Side-chain replacements in a minibinder against a PemK-like protein

Target, a PemK-like protein: MIKGKVVLLPFPFDDLSVAKVRPAVCLTEPIGSYNHVVLAFITSQIPPDILETDFVLDARRADFTLTGLKVSSALRLHRLMTVTTSLIRCELGELSSSMKEEVDKRLRNLFEL

Starting minibinder, 89 residues: DRARLRRLFRLQDALSDFFLEMRRTFRGDRRELVRAYLSLQLAFARDPENFAAIAAALRRFLELAEERSPNGGSAEYFALAIRRFEELQ

Co-folded model of the target and the binder:
């Protein structure tokens, strides 16, 4: 099961820059015959204007170390991306049950469900 | 390849901004807007190289936005989404 995992995958840069990887949360299991996953990117550069649908992964949380992240970060749920699972380089960790509940609430808000 | 991944990211990024703007300004049943947006995401998930399917889903989303959104408030988002899709192809 990949849903709820924190993963690293290539972040697209211009074709002249060094390839970098970025963390993301998998929001789905693999979909379709080509095993694509919907994910949302995580940024350590927390934006100054946090949206109500953003989820701040605060390093002070007791469950933070489960994520495999090193610093407080923001999960930007409106920044969805669908990628083939073959782009995932490695798994850093996973969201706790409490974090999954927070993500679910924010996704319901985003889609007004 | 990286150039293609970047073009996909730019399109998805533009569509995310457009969806937020439409969610804010949409005049009508927002469930229609959400359904159209999720259908577009599903088209990407099923096969991000099936440009015909993606174009059809994108057209549906853009038609709702044009019909139900204030003039001028969404025009630049509309133009950007079309440009990013053209670049992907």
């Amino acid at each position: 099961m990949i849903k709820g995992k924190v993963v690293l995958l290539p972040f697209p840069f211009d074709d002249l820059s060094v390839a970098k990887v970025r963390p993301a949360v998998c929001l789905t299991e693999p979909i379709g015959s080509y095993n694509h996953v919907v994910l949302a990117f995580i940024t350590s550069q927390i934006p100054p204007d946090i949206l109500e649908t953003d989820f701040v992964l605060d390093a002070r949380r007791a469950d933070f170390t489960l994520t495999g992240l090193k610093v407080s970060s923001a999960l930007r749920l409106h920044r969805l991306m669908t990628v083939t699972t073959s782009l995932i380089r490695c798994e850093l960790g996973e969201l706790s049950s409490s974090m999954k509940e927070e993500v679910d609430k924010r996704l319901r808000n985003l889609f007004e469900l | 390849d990286r150039a293609r991944l970047r073009r996909l990211f730019r399109l998805q990024d533009a569509l995310s901004d457009f969806f937020l703007e439409m969610r804010r300004t949409f005049r009508g049943d927002r469930r229609e807007l959400v359904r159209a947006y999720l259908s577009l995401q599903l088209a990407f998930a099923r096969d991000p190289e099936n440009f015909a399917a993606i174009a059809a889903a994108l057209r549906r989303f853009l038609e709702l936005a044009e019909e139900r959104s204030p003039n001028g408030g969404s025009a630049e988002y509309f133009a950007l989404a079309i440009r990013r899709f053209e670049e992907l192809q």

The binder's first two helices lay across a site made largely of target loops. Helix 1 ran from target P12 and M81, past H78 and R79, to N109, L110 and E112. Helix 2 covered target F111 and reached I31, while the following loop met target Y34 and H36. All structures, and all gains, losses and neutral effects, were computed rather than measured.

Round 1 tried F19V and Q41M on the starting design, the first parent sequence. Binder F19 rested against target L110 and F111, while Q41 grazed target T82. The variant looked like a worse binder in the prediction. Its placement was uncertain, but valine may have been too small to cover that hydrophobic patch.

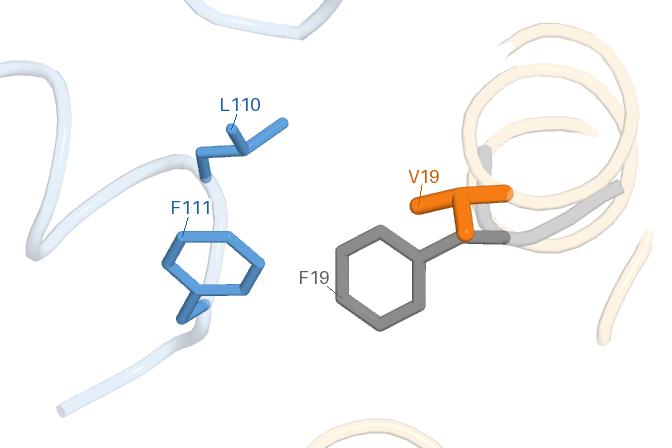
F19V beside target L110 and F111, with the old side chain gray, the new one orange and target residues blue. Each close-up shows one of several predicted models, with close polar atoms joined by dashes; some don't hold up in repeat predictions, and the text doesn't count them.

Round 2 combined Q12E in helix 1 with A45Q in helix 2, where the old residues touched target M81 and I31, respectively. The predicted interface was far worse than that of the parent sequence. No reliable pose emerged, so a buried charge at 12 and crowding at 45 remained guesses.

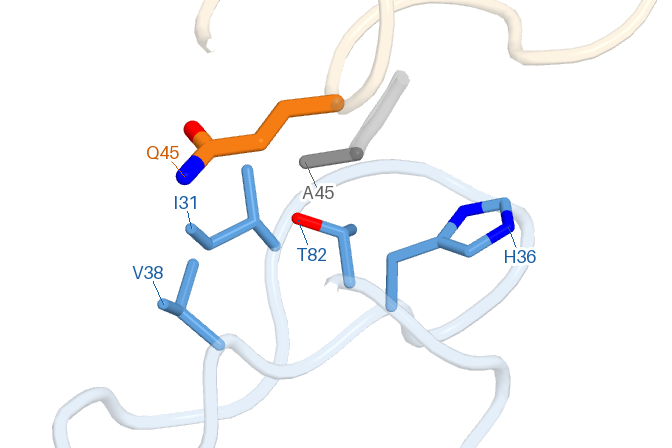
A45Q with target I31, H36, V38 and T82.

Round 3 made R6A and D47N. Binder R6 skimmed the target loop from P12 to D15, and D47 leaned on target Y34. Versus the parent sequence, the variant was predicted to bind about equally well, and it was not kept. A6 touched target P12 and N47 still met Y34, suggesting that neither charge was essential.

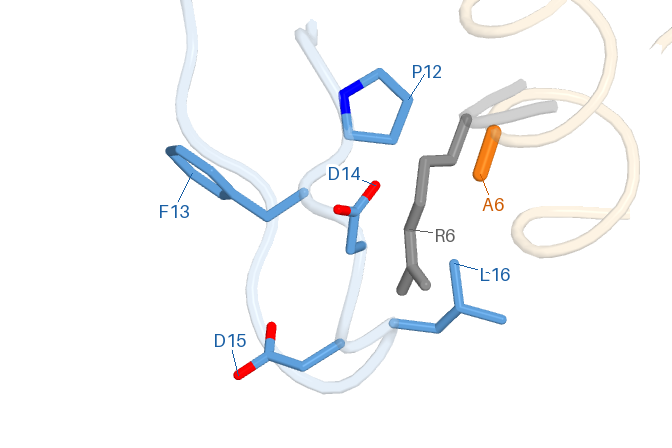
R6A beside the target loop from P12 to L16.

Round 4 introduced R23K and L38R. In helix 1, R23 hydrogen-bonded to target N109 and L110 and formed a salt bridge with E112. In helix 2, L38 lay against target F111. Together the replacements greatly boosted predicted binding, and the variant became the parent sequence.

K23 kept both backbone hydrogen bonds and the salt bridge, but lost the bond to the target N109 side chain. R38 touched target F111 and L113, as arginine's long hydrocarbon stem allows. Elsewhere, binder R10 gained a salt bridge with target D14, while some packing was lost. Lysine may have fitted this end of the site better, although this round could not separate the replacements.

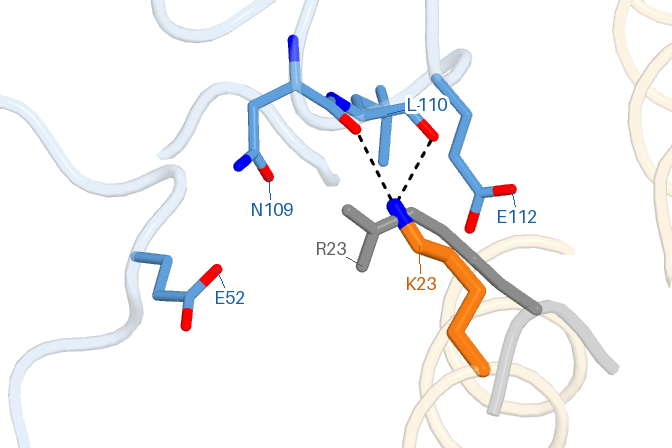
R23K with target N109, L110 and E112.

Round 5 placed R4F and R10N in helix 1. R4 had no lasting target contact, and R10 paired with target D14. With both replacements, the binder was expected to bind more tightly, and they were carried forward. Neither new residue steadily touched the target, but binder Q12 gained a hydrogen bond to the target T82 backbone, and Q41 shifted from target F111 to L80. The benefit may therefore have been indirect.

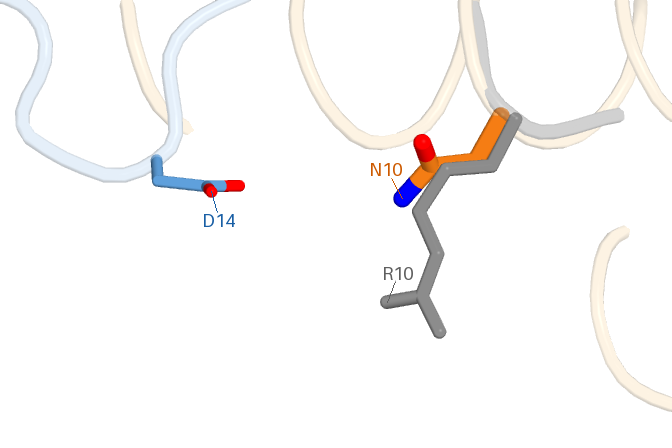
R10N near target D14.

Round 6 tested F19Y and Q41I, at positions touching target L110 and L80, respectively. The pair appeared to compromise predicted binding. Y19 added a hydrogen bond to the target L110 backbone and I41 met target F111, while binder S16 lost its bond to target H78. Losing glutamine's polar tip may have outweighed the added bond.

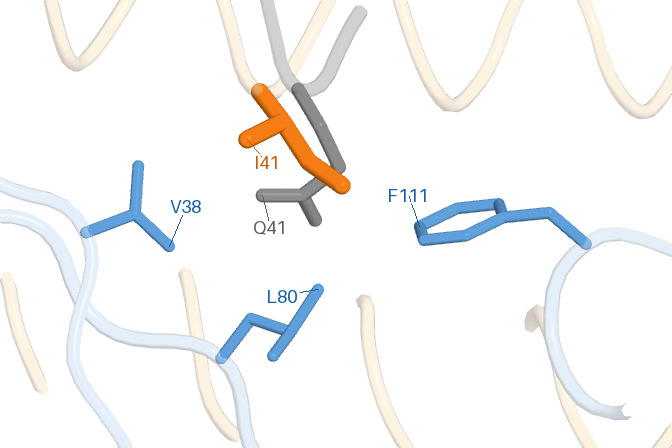
Q41I with target V38, L80 and F111.

Round 7 made L5D and Y37R. Binder L5 sat against target L87, and Y37 against target F111. The modelled variant looked like a far worse binder than the parent sequence. D5 held no steady contact and R37 only brushed F111. Both replacements put charge against hydrophobic surface, and either could have caused the decline.

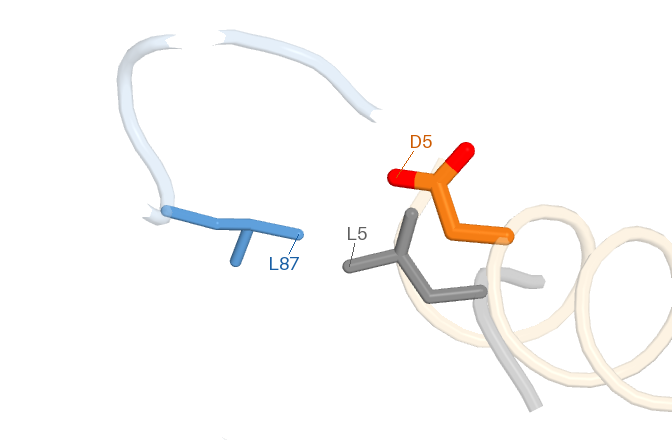
L5D near target L87.

Round 8 paired F9Y with R30Y. F9 in helix 1 contacted target P12 and M81, and R30 in helix 2 formed a salt bridge with target E112. The computed interface was far worse than that of the parent sequence. There was no dependable pose to inspect, but tyrosine could not have supplied the positive charge at 30.

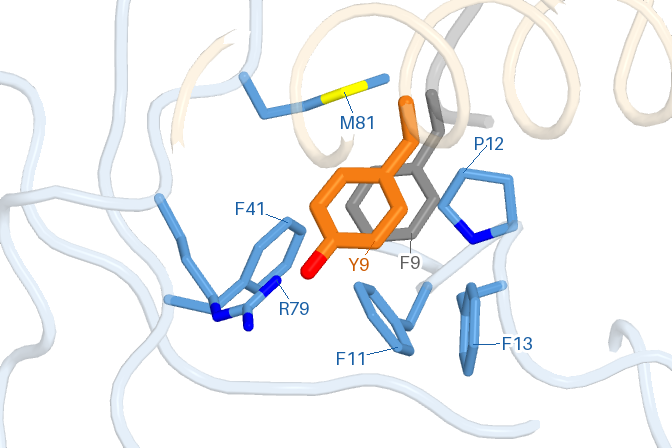
F9Y with target F11, P12, F13 and M81.

Round 9 exchanged the two basic residues paired with target E112, through K23R and R30K. Versus the parent sequence, the variant was predicted to be much the weaker binder. Both salt bridges survived and R23 regained its bond to the target N109 side chain, so the contacts did not explain the loss. Taken with round 4, this suggested that side-chain shape mattered as well as charge.

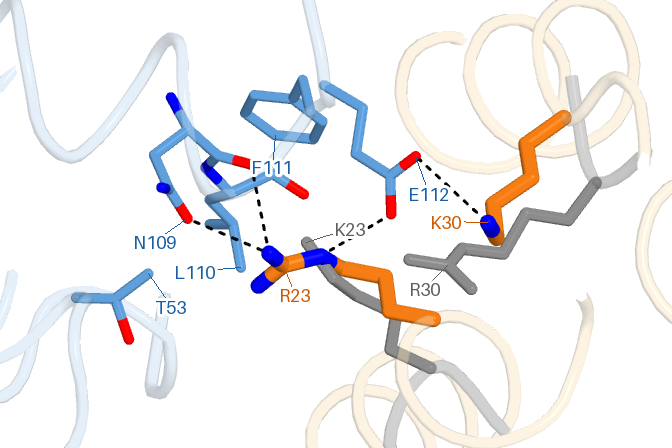
K23R and R30K with target N109, L110, F111 and E112.

Round 10 combined F9Y with R38K. Binder F9 lay on target P12 and M81, and R38 on target F111. In this binder, the pair left predicted binding about the same and was not adopted. Y9 met target F11, F13 and M81, and K38 stayed on F111. Keeping an aromatic ring and a long basic side chain apparently sufficed.

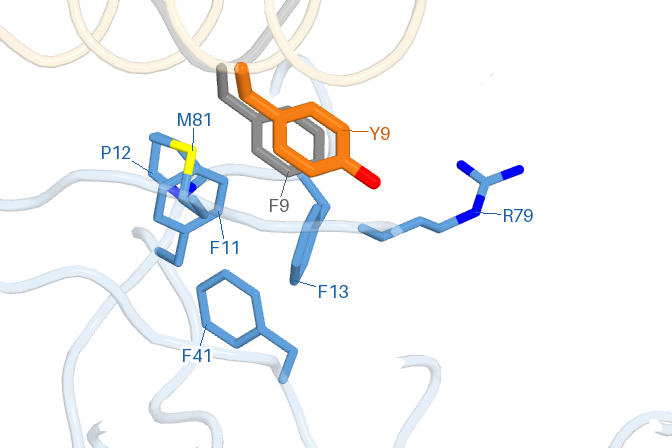
F9Y among target F11, P12, F13 and M81.

Round 11 joined F9Y, again beside target P12 and M81, to R30Q, at a partner of target E112. With these replacements, the binder was expected to bind far less tightly. Y9 touched target F13 and M81, while Q30 reached E112 without a salt bridge. Because F9Y had been tolerated in round 10, losing R30 was the likeliest cause here and in round 8.

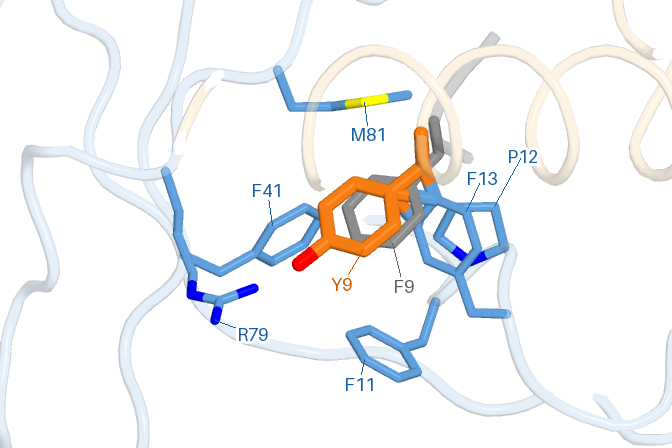
F9Y near target P12, F13, R79 and M81.

Round 12 tried R2A and A75E. Binder R2 grazed target V18, and A75 in helix 4 had no steady target contact. The pair appeared neutral in the prediction, and the parent sequence stayed. A2 touched target L16 and E75 remained uninvolved, consistent with both positions lying outside the core of the interface.

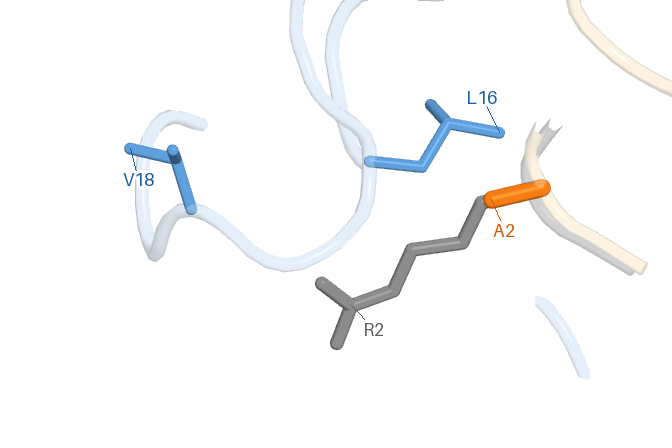
R2A with target L16 and V18.

Round 13 made R2S and A45G. R2 only skimmed target V18, whereas A45 nestled against target I31. The variant looked like a worse binder in the model. S2 brushed target P12, and G45 made only faint contact with target I31, H36 and T82. Since position 2 had tolerated alanine, the likelier cause was glycine, which removes a packing methyl group and can loosen a helix.

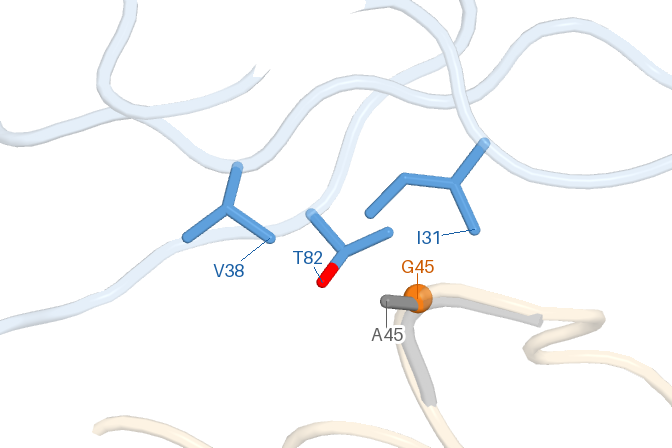
A45G with target I31, V38 and T82.

Round 14 introduced D13V and V34G. D13 in helix 1 formed a salt bridge with target R79, and V34 in helix 2 touched target F111 and E112. The predicted interface was better, and this variant became the parent sequence.

V13 lay against target R79, and binder S16 moved its hydrogen bond from target H78 to R79. G34 scarcely reached the target. With binder D17 still available to pair with R79, valine may have usefully covered the arginine's stem, but neither replacement was tested alone.

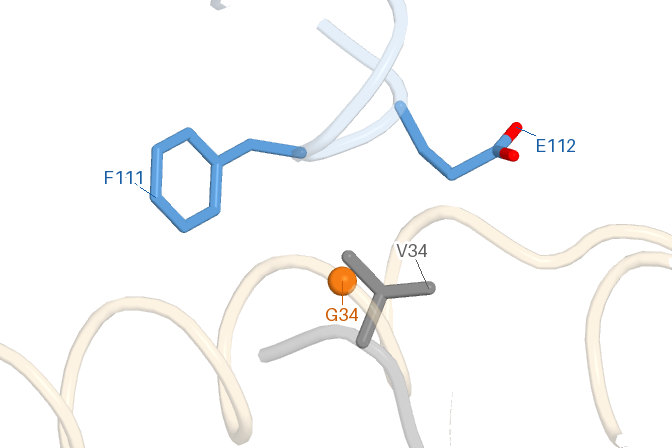
V34G beside target F111 and E112.

Round 15 tested L20Y and Q41I, at positions resting on target H78 and L80, respectively. Versus the parent sequence, the variant was predicted to be a far weaker binder. Y20 additionally reached target L51, and I41 touched target V38, L80 and F111, but binder K23 lost its bond to the target L110 backbone. The larger ring may have disturbed that anchor, although Q41I had also been part of the decline in round 6.

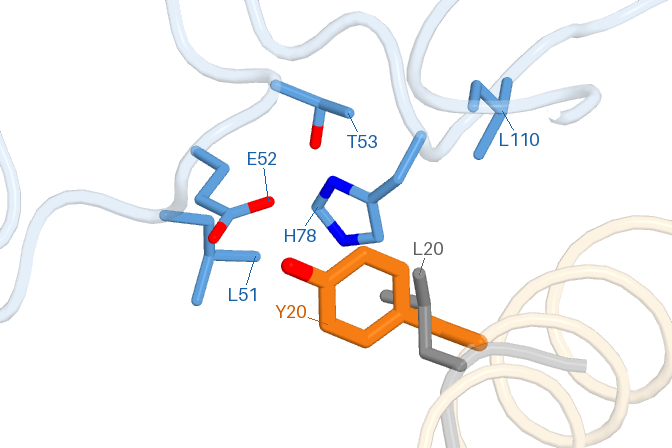
L20Y with target L51, H78 and L110.

Round 16 placed L8F and F19Y in helix 1, where L8 touched target M81 and F19 touched target L110. In this binder, the pair hardly altered predicted binding and was not kept. F8 extended to target T82 and Y19 bonded to the L110 backbone, while binder Q12 lost its bond to T82. These changes may have cancelled. Tolerance of Y19 also pointed toward Q41I as the problem in round 6.

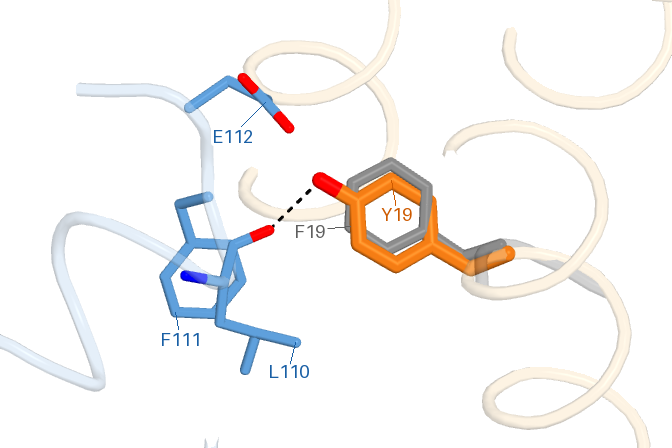
F19Y with target L110, F111 and E112.

Round 17 combined L8H and R35Y. Binder L8 lay on target M81, and R35 brushed target F111. With these replacements, the binder was expected to bind less tightly. H8 touched target M81 and T82, Y35 had no lasting contact, and binder A45 left target I31. Binder Q12 lost its backbone bond, as it had in neutral round 16, so histidine's polarity or the change at 35 seemed a likelier cause.

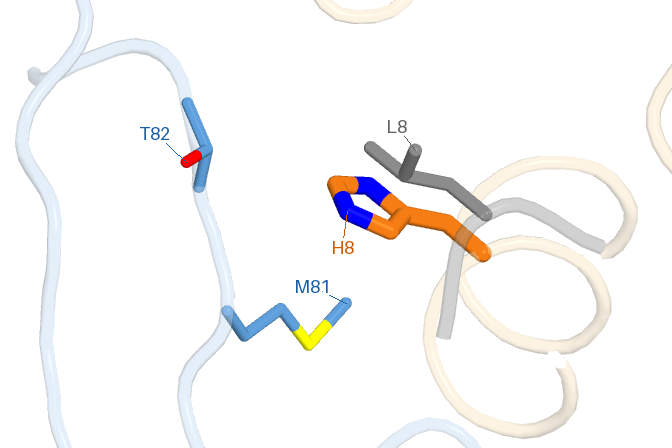
L8H beside target M81 and T82.

The best design carried R4F, R10N, D13V, K23 in place of R23, V34G and L38R. It had a confidently modelled interface and was predicted to bind far better than the start.

Final sequence: DRAFLRRLFNLQVALSDFFLEMKRTFRGDRRELGRAYRSLQLAFARDPENFAAIAAALRRFLELAEERSPNGGSAEYFALAIRRFEELQ

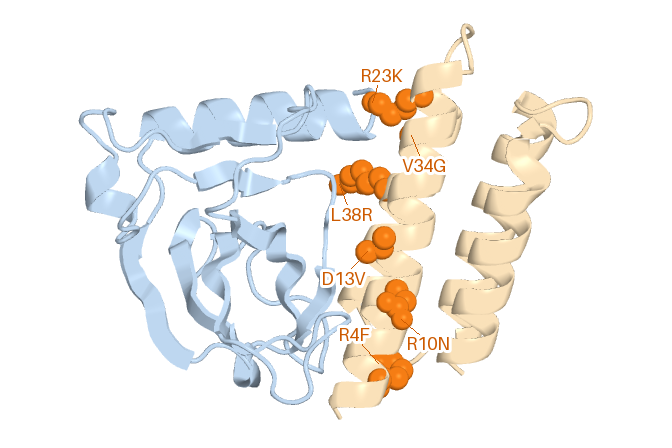
The whole final complex, with the target pale blue, the binder pale orange and side chains that differ from the start as orange spheres.

The predictions favored a binder with two particular basic residues at target E112: K23, which also bonded to the target N109 and L110 backbone, and R30. Beside them, they favored aromatic binder residues at 19 and 37 over target L110 and F111, with arginine or lysine accepted at 38. Around target M81, the preferred binder had hydrophobic residues at 5 and 8, phenylalanine or tyrosine at 9, and glutamine at 12. Binder V13, S16 and D17 gave target R79 packing, a hydrogen bond and a counter-charge, while binder L20, Q41 and A45 fitted target H78, L80 and I31.

The predictions disfavored neutralizing binder position 30 or exchanging its arginine with the lysine at 23. Variants also fared worse with charge at 5, 12 or 37, histidine at 8, valine at 19, tyrosine at 20, hydrophobic replacements at 41, or glycine or glutamine at 45. Because the replacements came in pairs, these single-position preferences remained inferences.